The target is a hydrogenase maturation protease from Euryarchaeota.

Target sequence: MLLIVGLGNELAGEDACGILIAKEIIKEVKKEDWLRDKLESGELTIKYGINNYFSLIEESIGFDEVIVLDSISSEDLDEGEVVEISLGDNIHQVIPPHPVSLLQGIELMKSLGIFPEEFRIICVNVRRKSFGGRISEEVIRGMEIVKEIVMEEIAYEFGEGNS

Starting nanobody, numbered sequentially along the chain: DVQLQESGGGLVQAGGSLRLSCAASGSSFGIDIMGWWRQAPGKEREFVARINIFGNIRLADSVKGRFTISIDSAENTLALQMNRLKPEDTAVYYCFAIQGGRYWGQGTQVTVSS

Predicted complex (target, then binder):
């Protein structure tokens, strides 16, 4: 079972990339009858509007694979740059917050065999100075790249081939 | 528009090896996903392998342990190393790329004789 989660808070402003990508993926999935069937069966689940990692971990229980869509803000990356982050990866040091209790919770779930076999975080780098909610062309391109990657993962998981 | 050119197909004995190449051109942006599909006579097109911009690799179960996919991002060249070939691997192999849309090569014939 595959879970796709767009992180963010629509009300908090400029950090809505994960939500927007998740919404676009839902639109793409619904265009294809065989993918729509996967949504209806629960083999594919797409959610957005989760705004913290504790809720994310809870929602992840019972899935084999989880793909998290989010934004980061790093001076070491270009605007709109797309990166994949693992839970042990040093690059996650640019993603707040990561309290010790979250990591302990993940370790506990792994020891109980209830944590997903694959847990991937795909992020778009977004400059933090924009208060107006304006999305740059670089970020729009980054979001399109993430959508393409996730749509291909869906196609791989469920075995449908050509467009 | 991305343009894809395959090479390296041919006739090989079972147990042998071939290396397919796919050169990509015509894009001012990096290519997000590249890979291979194949089609045997009278069969549906079948996924073989792909690699994305993260270096994440997906292989069809039928080729795991025998095929290796790689990309030279400086040259925009995709390679498929095919080892321990079987007659069942006989097909036309198509390179594909994803960048805003899906693009296909013309295909290269691989024939594995017993």
């Amino acid at each position: 079972m595959l879970l796709i989660v767009g992180l963010g808070n629509e009300l908090a402003g400029e950090d809505a990339c994960g939500i927007l990508i998740a919404k676009e993926i839902i639109k793409e999935v619904k265009k294809e009858d065989w993918l729509r069937d996967k949504l209806e069966s629960g083999e594919l689940t797409i959610k957005y509007g989760i705004n913290n990692y504790f809720s994310l971990i809870e929602e992840s229980i019972g899935f084999d694979e989880v793909i998290v869509l989010d934004s980061i803000s790093s001076e070491d990356l270009d605007e709109g740059e797309v990166v994949e982050i693992s839970l042990g990866d040093n690059i996650h040091q640019v993603i707040p917050p990561h309290p010790v209790s979250l990591l302990q919770g993940i370790e506990l779930m792994k020891s109980l065999g209830i944590f997903p076999e694959e847990f991937r975080i795909i992020c778009v780098n977004v400059r933090r100075k924009s208060f107006g909610g304006r999305i740059s062309e670089e970020v729009i391109r980054g979001m399109e790249i993430v959508k393409e990657i996730v749509m291909e993962e869906i196609a791989y998981e469920f075995g449908e081939g050509n467009s | 528009d991305v343009q894809l050119q395959e090479s390296g197909g041919g006739l090989v004995q079972a147990g042998g090896s071939l290396r397919l190449s796919c050169a990509a051109s015509g894009s001012s942006f990096g290519i997000d996903i590249m890979g291979w599909w194949r089609q045997a006579p009278g069969k549906e097109r079948e996924f073989v392998a792909r690699i994305n911009i993260f270096g994440n690799i997906r292989l069809a179960d039928s080729v795991k342990g025998r095929f290796t996919i790689s990309i030279d991002s400086a040259e925009n060249t995709l390679a498929l190393q095919m080892n321990r070939l079987k007659p069942e691997d006989t097909a036309v192999y198509y390179c594909f790329a994803i960048q805003g849309g899906r693009y296909w090569g013309q295909g290269t014939q691989v024939t594995v004789s017993s």

All structures and effects on binding described here are computed predictions, not laboratory measurements.

Problem: What does Ile33→Phe do in the binder's CDR1?

Solution: It is expected to reduce affinity sharply. Ile33 rests against the target's Ile149 and Glu152, and with Phe the model finds no reliable pose. The ring may be too bulky for that spot.

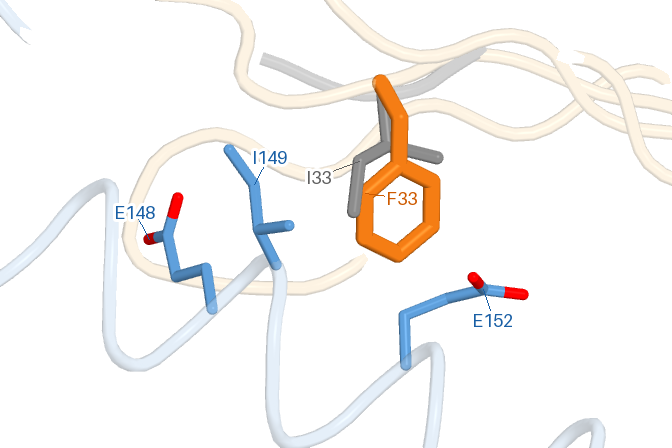
Ile33→Phe laid onto the baseline pose near target Glu148, Ile149 and Glu152, with the old side chain gray, the new one orange and target residues blue. Here and below, any dashes link polar atoms that lie close in one sampled model; some don't hold up in repeat predictions, and the text doesn't count them.

Problem: How does Arg58→Thr in CDR2 fare?

Solution: A large drop in affinity is expected. Arg58 forms salt bridges with the target's Glu65, Glu118 and Glu153 and leans on its Tyr156. Short, neutral Thr probably cannot serve this acidic cluster, and the complex becomes uncertain.

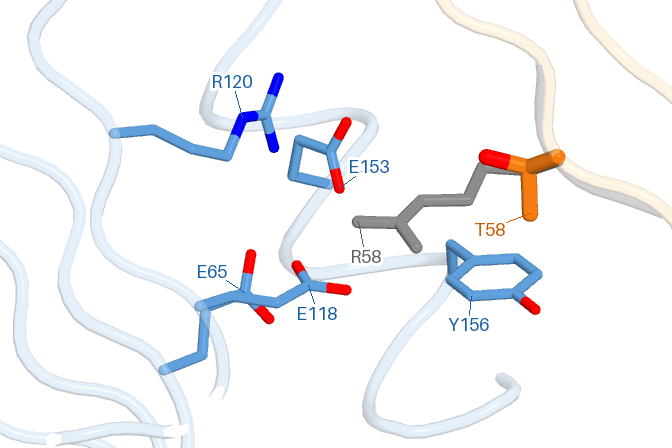
Arg58→Thr on the baseline pose, with target Glu65, Glu118, Glu153 and Tyr156.

Problem: What about Arg58→Asn?

Solution: This mutation is also expected to reduce affinity greatly, leaving no dependable pose. Asn can donate hydrogen bonds, but that apparently cannot replace arginine's reach and charge.

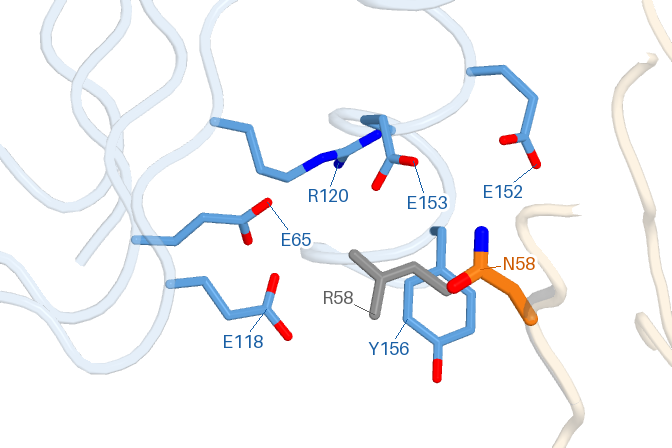
Arg58→Asn on the baseline pose, with target Glu65, Glu118, Glu153 and Tyr156.

Problem: What follows from Phe29→Trp/Gly30→Glu/Arg50→Lys/Asn52→Leu, across CDR1 and CDR2?

Solution: Expected affinity falls steeply. In the baseline, Phe29 touches the target's Arg141 and Arg50 pairs with its Glu152 and Glu153, while Gly30 and Asn52 make little or no contact. The variant has no trustworthy pose, and no single mutation can be blamed.

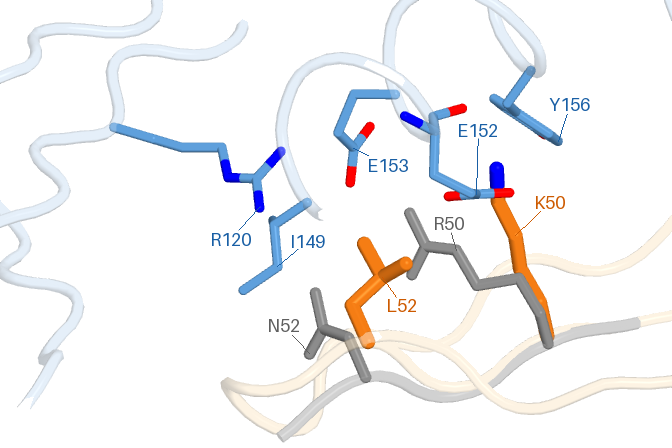
Arg50→Lys/Asn52→Leu on the baseline pose, with target Arg120, Ile149, Glu152 and Glu153.

Problem: How does Asn56→Thr in CDR2 compare?

Solution: It is expected to enhance affinity and becomes the baseline. Asn56 hydrogen-bonds to the target's Arg120, whereas Thr only grazes Glu84, Arg120 and Glu153. Elsewhere, the binder's Phe47 gains contact with target Glu160, and its Ile98 with target Glu152. The benefit may come from that resettling, since the local contacts do not explain it.

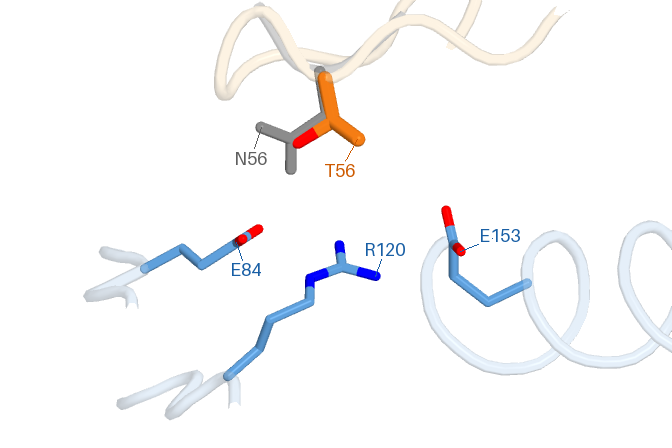
Asn56→Thr beside target Glu84, Arg120 and Glu153.

Problem: What happens with Gly30→Arg/Asp32→Tyr/Thr56→Asn/Gln99→Ser, spread over all three loops?

Solution: The combination is expected to reduce affinity severely. It puts a large ring where Asp32 meets the target's Ile145 and undoes the Thr56 mutation, while Gly30 and Gln99 have little contact to lose. With no convincing pose, the cause stays unresolved.

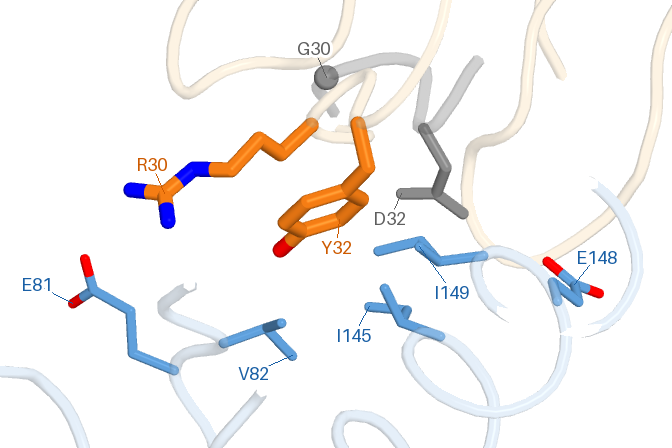
Asp32→Tyr/Gly30→Arg near target Val82, Ile145 and Glu148.

Problem: What is the effect of Asn52→Phe/Arg58→Lys/Leu59→Phe/Gly100→Leu, in CDR2 and CDR3?

Solution: Much lower affinity is expected, with no secure pose. Asn52 is only lightly engaged, while the backbones of Leu59 and Gly100 hydrogen-bond to the target's Tyr156 and Glu148, respectively. Lys58 keeps the charge but lacks arginine's broad guanidinium group, making it a plausible but unproven culprit.

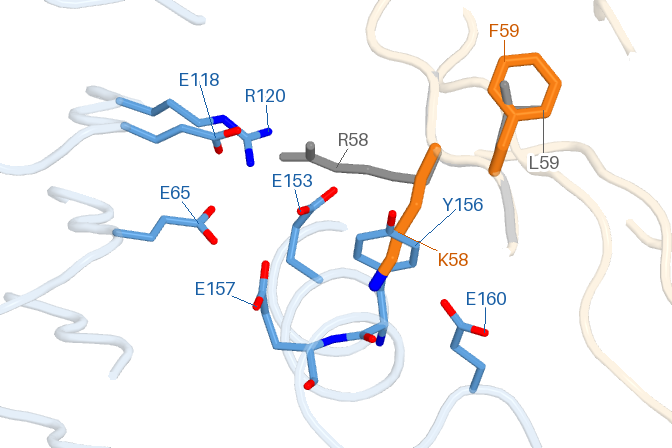
Arg58→Lys/Leu59→Phe on the baseline pose, with target Glu65, Glu118, Glu153 and Tyr156.

Problem: What does Ile33→Leu bring?

Solution: It is expected to reduce affinity heavily, and the model cannot settle on a pose. Leu is the same size as Ile, so bulk cannot be the whole story here. In this baseline, the fit against the target's Ile149 and Glu152 seems sensitive to branching.

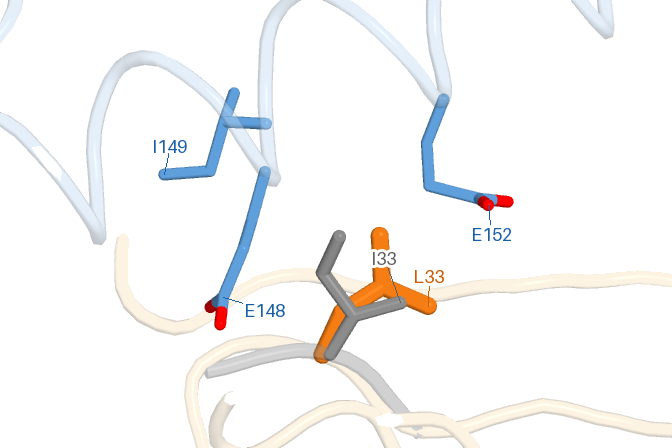
Ile33→Leu on the baseline pose, with target Glu148, Ile149 and Glu152.

Problem: How does Gly100→Arg in CDR3 play out?

Solution: Affinity is expected to decline. The backbone hydrogen bond to the target's Glu148 survives, but the new charge sits near its Arg141 and is probably repelled. The binder's Arg50 also trades target Glu153 for Glu160, and its Arg58 loses the salt bridge to target Glu65.

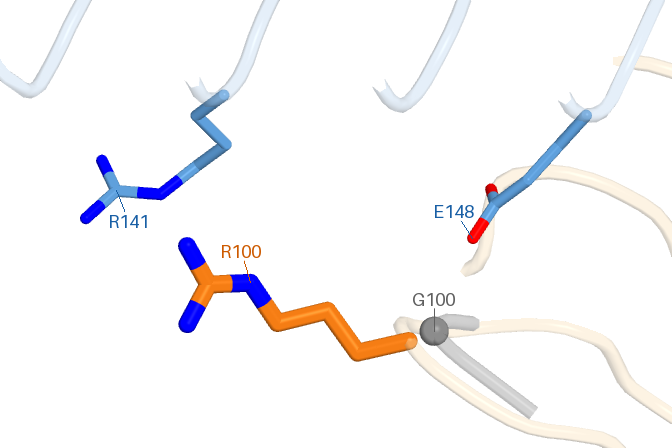
Gly100→Arg beside target Arg141 and Glu148.

Problem: What comes of Asp32→Lys in CDR1?

Solution: The expected result is a major loss of affinity. Asp32 touches the target's Ile145 and lies near its like-charged Glu148, so reversing the charge looks attractive. Yet no reliable pose emerges, perhaps because the site needs a compact side chain.

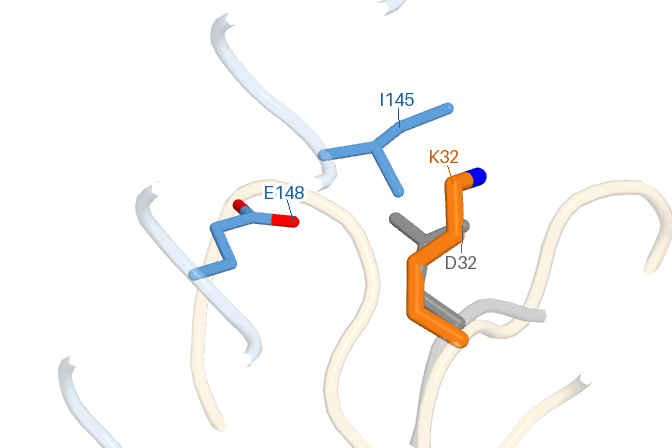
Asp32→Lys near target Ile145 and Glu148.

Problem: How does Ile53→Tyr in CDR2 perform?

Solution: Affinity is expected to stay about the same, and the baseline stands. Tyr keeps Ile53's contact with the target's Ile149 and also reaches its Val82 and Ile145, while binder Asp32 and Ile33 settle against target Glu148. However, the binder's Arg58 loses target Glu65, and its Leu59 backbone lets go of target Tyr156. The gains and losses appear to cancel.

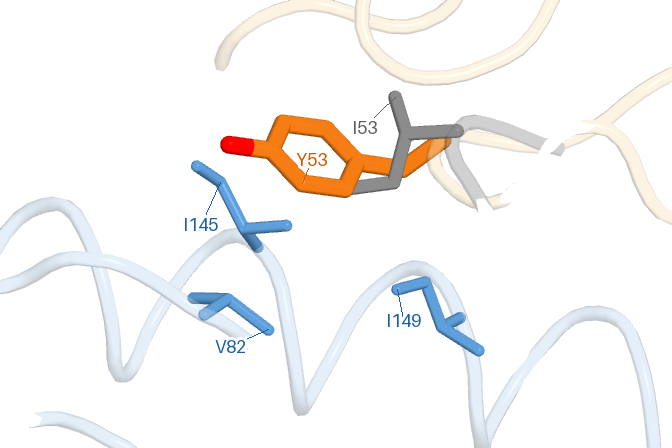
Ile53→Tyr against target Val82, Ile145 and Ile149.

Problem: What does Arg102→Ala do in CDR3?

Solution: It is expected to reduce affinity drastically. In this baseline, Arg102 forms a salt bridge with the target's Glu152 and a hydrogen bond with its Ser163. A methyl group can supply neither, which probably explains why the pose becomes uncertain.

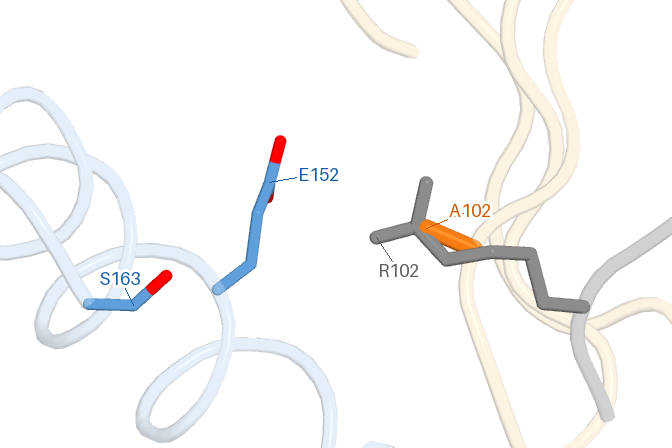
Arg102→Ala near target Glu152 and Ser163.

Problem: What results from Phe29→Leu/Arg50→Gln/Phe54→Ser/Gly101→Arg, across all three loops?

Solution: Expected affinity plunges, and no credible pose remains. Phe54 covers a largely hydrophobic target patch of Val82, Val83, Glu84, Ile122 and Ile149, which small, polar Ser is unlikely to fill. Gln50 also gives up the charge that pairs with target Glu153. Either could be responsible, while Phe29 and Gly101 are scarcely engaged in this baseline.

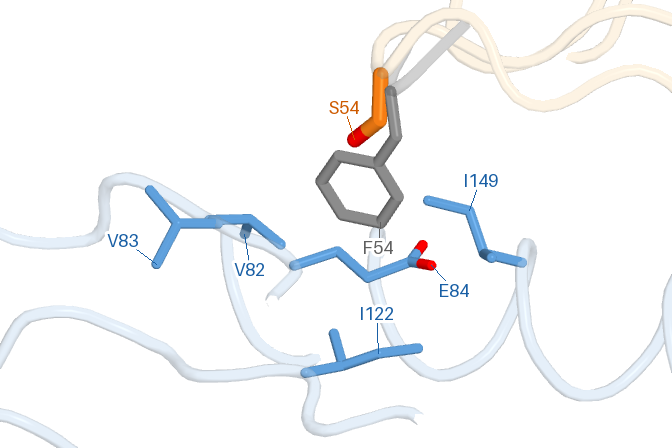
Phe54→Ser on the baseline pose, with target Val82, Val83, Glu84, Ile122 and Ile149.

Problem: How does Asn52→Asp in CDR2 turn out?

Solution: This variant is expected to enhance affinity and is carried forward. Asn only brushes the target's Arg120 and Ile149, whereas the similarly shaped Asp forms a salt bridge with Arg120, and the binder's Thr56 now rests on that arginine too. This seems to outweigh the like charge of nearby target Glu153 and the loss of the bridge from binder Arg58 to target Glu65.

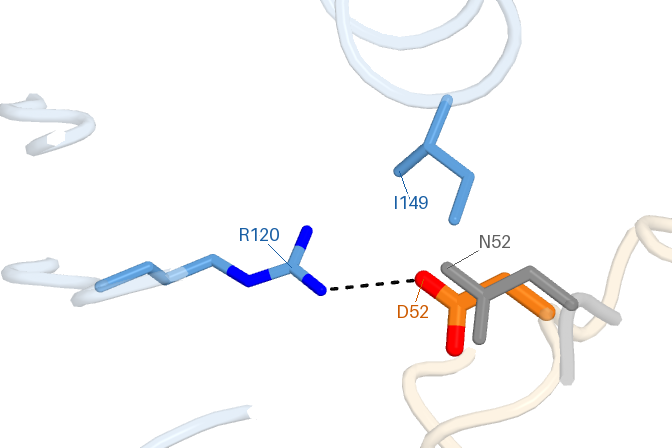
Asn52→Asp beside target Arg120 and Ile149.

Problem: Where does Phe29→Leu/Arg58→Ser/Gln99→Asp/Gly101→Ser lead?

Solution: It is expected to reduce affinity by a wide margin, with no firm pose. Of these binder residues, only Arg58 is closely engaged, through the target's Glu118, Glu153 and Tyr156. Losing it is the likeliest cause, given the earlier Thr and Asn variants.

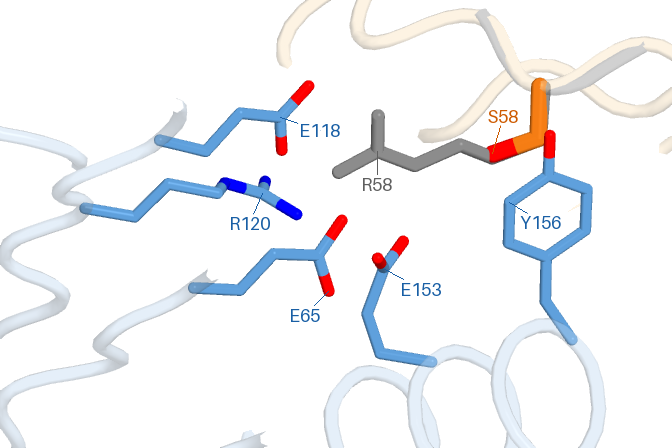
Arg58→Ser on the baseline pose, with target Glu118, Glu153 and Tyr156.

Problem: What happens with Asp32→Asn/Ile33→Leu/Ile53→Leu/Leu59→Phe, in CDR1 and CDR2?

Solution: Together they are expected to enhance affinity, giving a new baseline. Asn32 stays on the target's Ile145 and replaces the like-charge encounter with Glu148 by a hydrogen bond. Leu33 keeps target Glu152 but leaves Ile149, Leu53 stays on Ile149, and Phe59 preserves the backbone bond to Tyr156. The binder's Arg58 regains target Glu65, and its Gly101 backbone bonds to target Glu148.

Asn32 offers an appealing explanation, but no variant isolates it. Leu33, so costly alone in an earlier baseline, is tolerated here, which suggests that its effect depends on its surroundings.

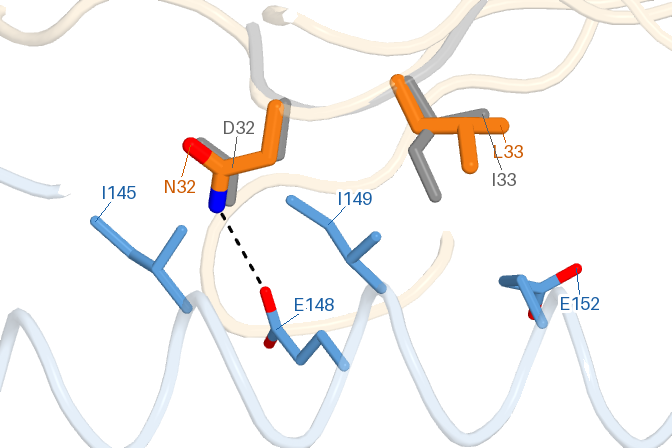
Asp32→Asn/Ile33→Leu with target Ile145, Glu148, Ile149 and Glu152.

Problem: What is the effect of Arg102→Glu?

Solution: A large reduction in affinity is expected. The salt bridge with the target's Glu152 gives way to neighbouring negative charges, and the pose shifts. Together with the Ala variant, this points to a need for positive charge here.

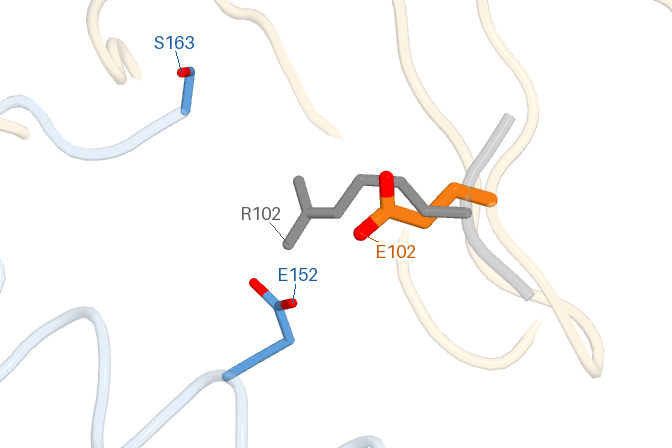
Arg102→Glu near target Glu152 and Ser163.

The best design overall carries Asp32→Asn/Ile33→Leu/Asn52→Asp/Ile53→Leu/Asn56→Thr/Leu59→Phe. Its interface is confidently modelled, and its expected affinity is far above that of the starting nanobody.

Final sequence: DVQLQESGGGLVQAGGSLRLSCAASGSSFGINLMGWWRQAPGKEREFVARIDLFGTIRFADSVKGRFTISIDSAENTLALQMNRLKPEDTAVYYCFAIQGGRYWGQGTQVTVSS

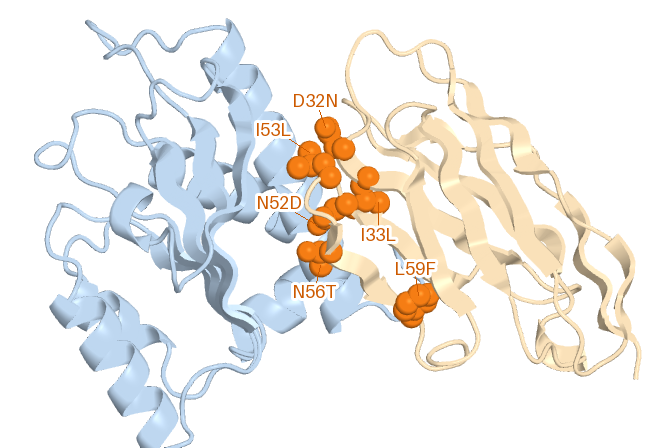
The final complex, with the target pale blue, the binder pale orange and side chains that differ from the start as orange spheres.

For this target, the predictions favor a binder that matches each patch of charge. Arg58 serves the target's Glu65, Glu118 and Glu153, Arg102 its Glu152, and Arg50 its Glu153, though Arg50 is never tested alone. The target's Arg120 is best met by Asp52, with Thr56 alongside.

Hydrophobic side chains complete the modelled interface, with Phe54 on the target patch around Val82 and Ile122, and binder positions 53 and 33 against target Ile149 and Glu152. Near the target's Glu148, the predictions favor a compact, neutral residue such as Asn32 and backbone hydrogen bonds from Gly100 and Gly101. They argue against replacing Arg58 or Arg102, placing Lys at 32 or Arg at 100, and putting Phe at 33, where even Leu appears to need the right context.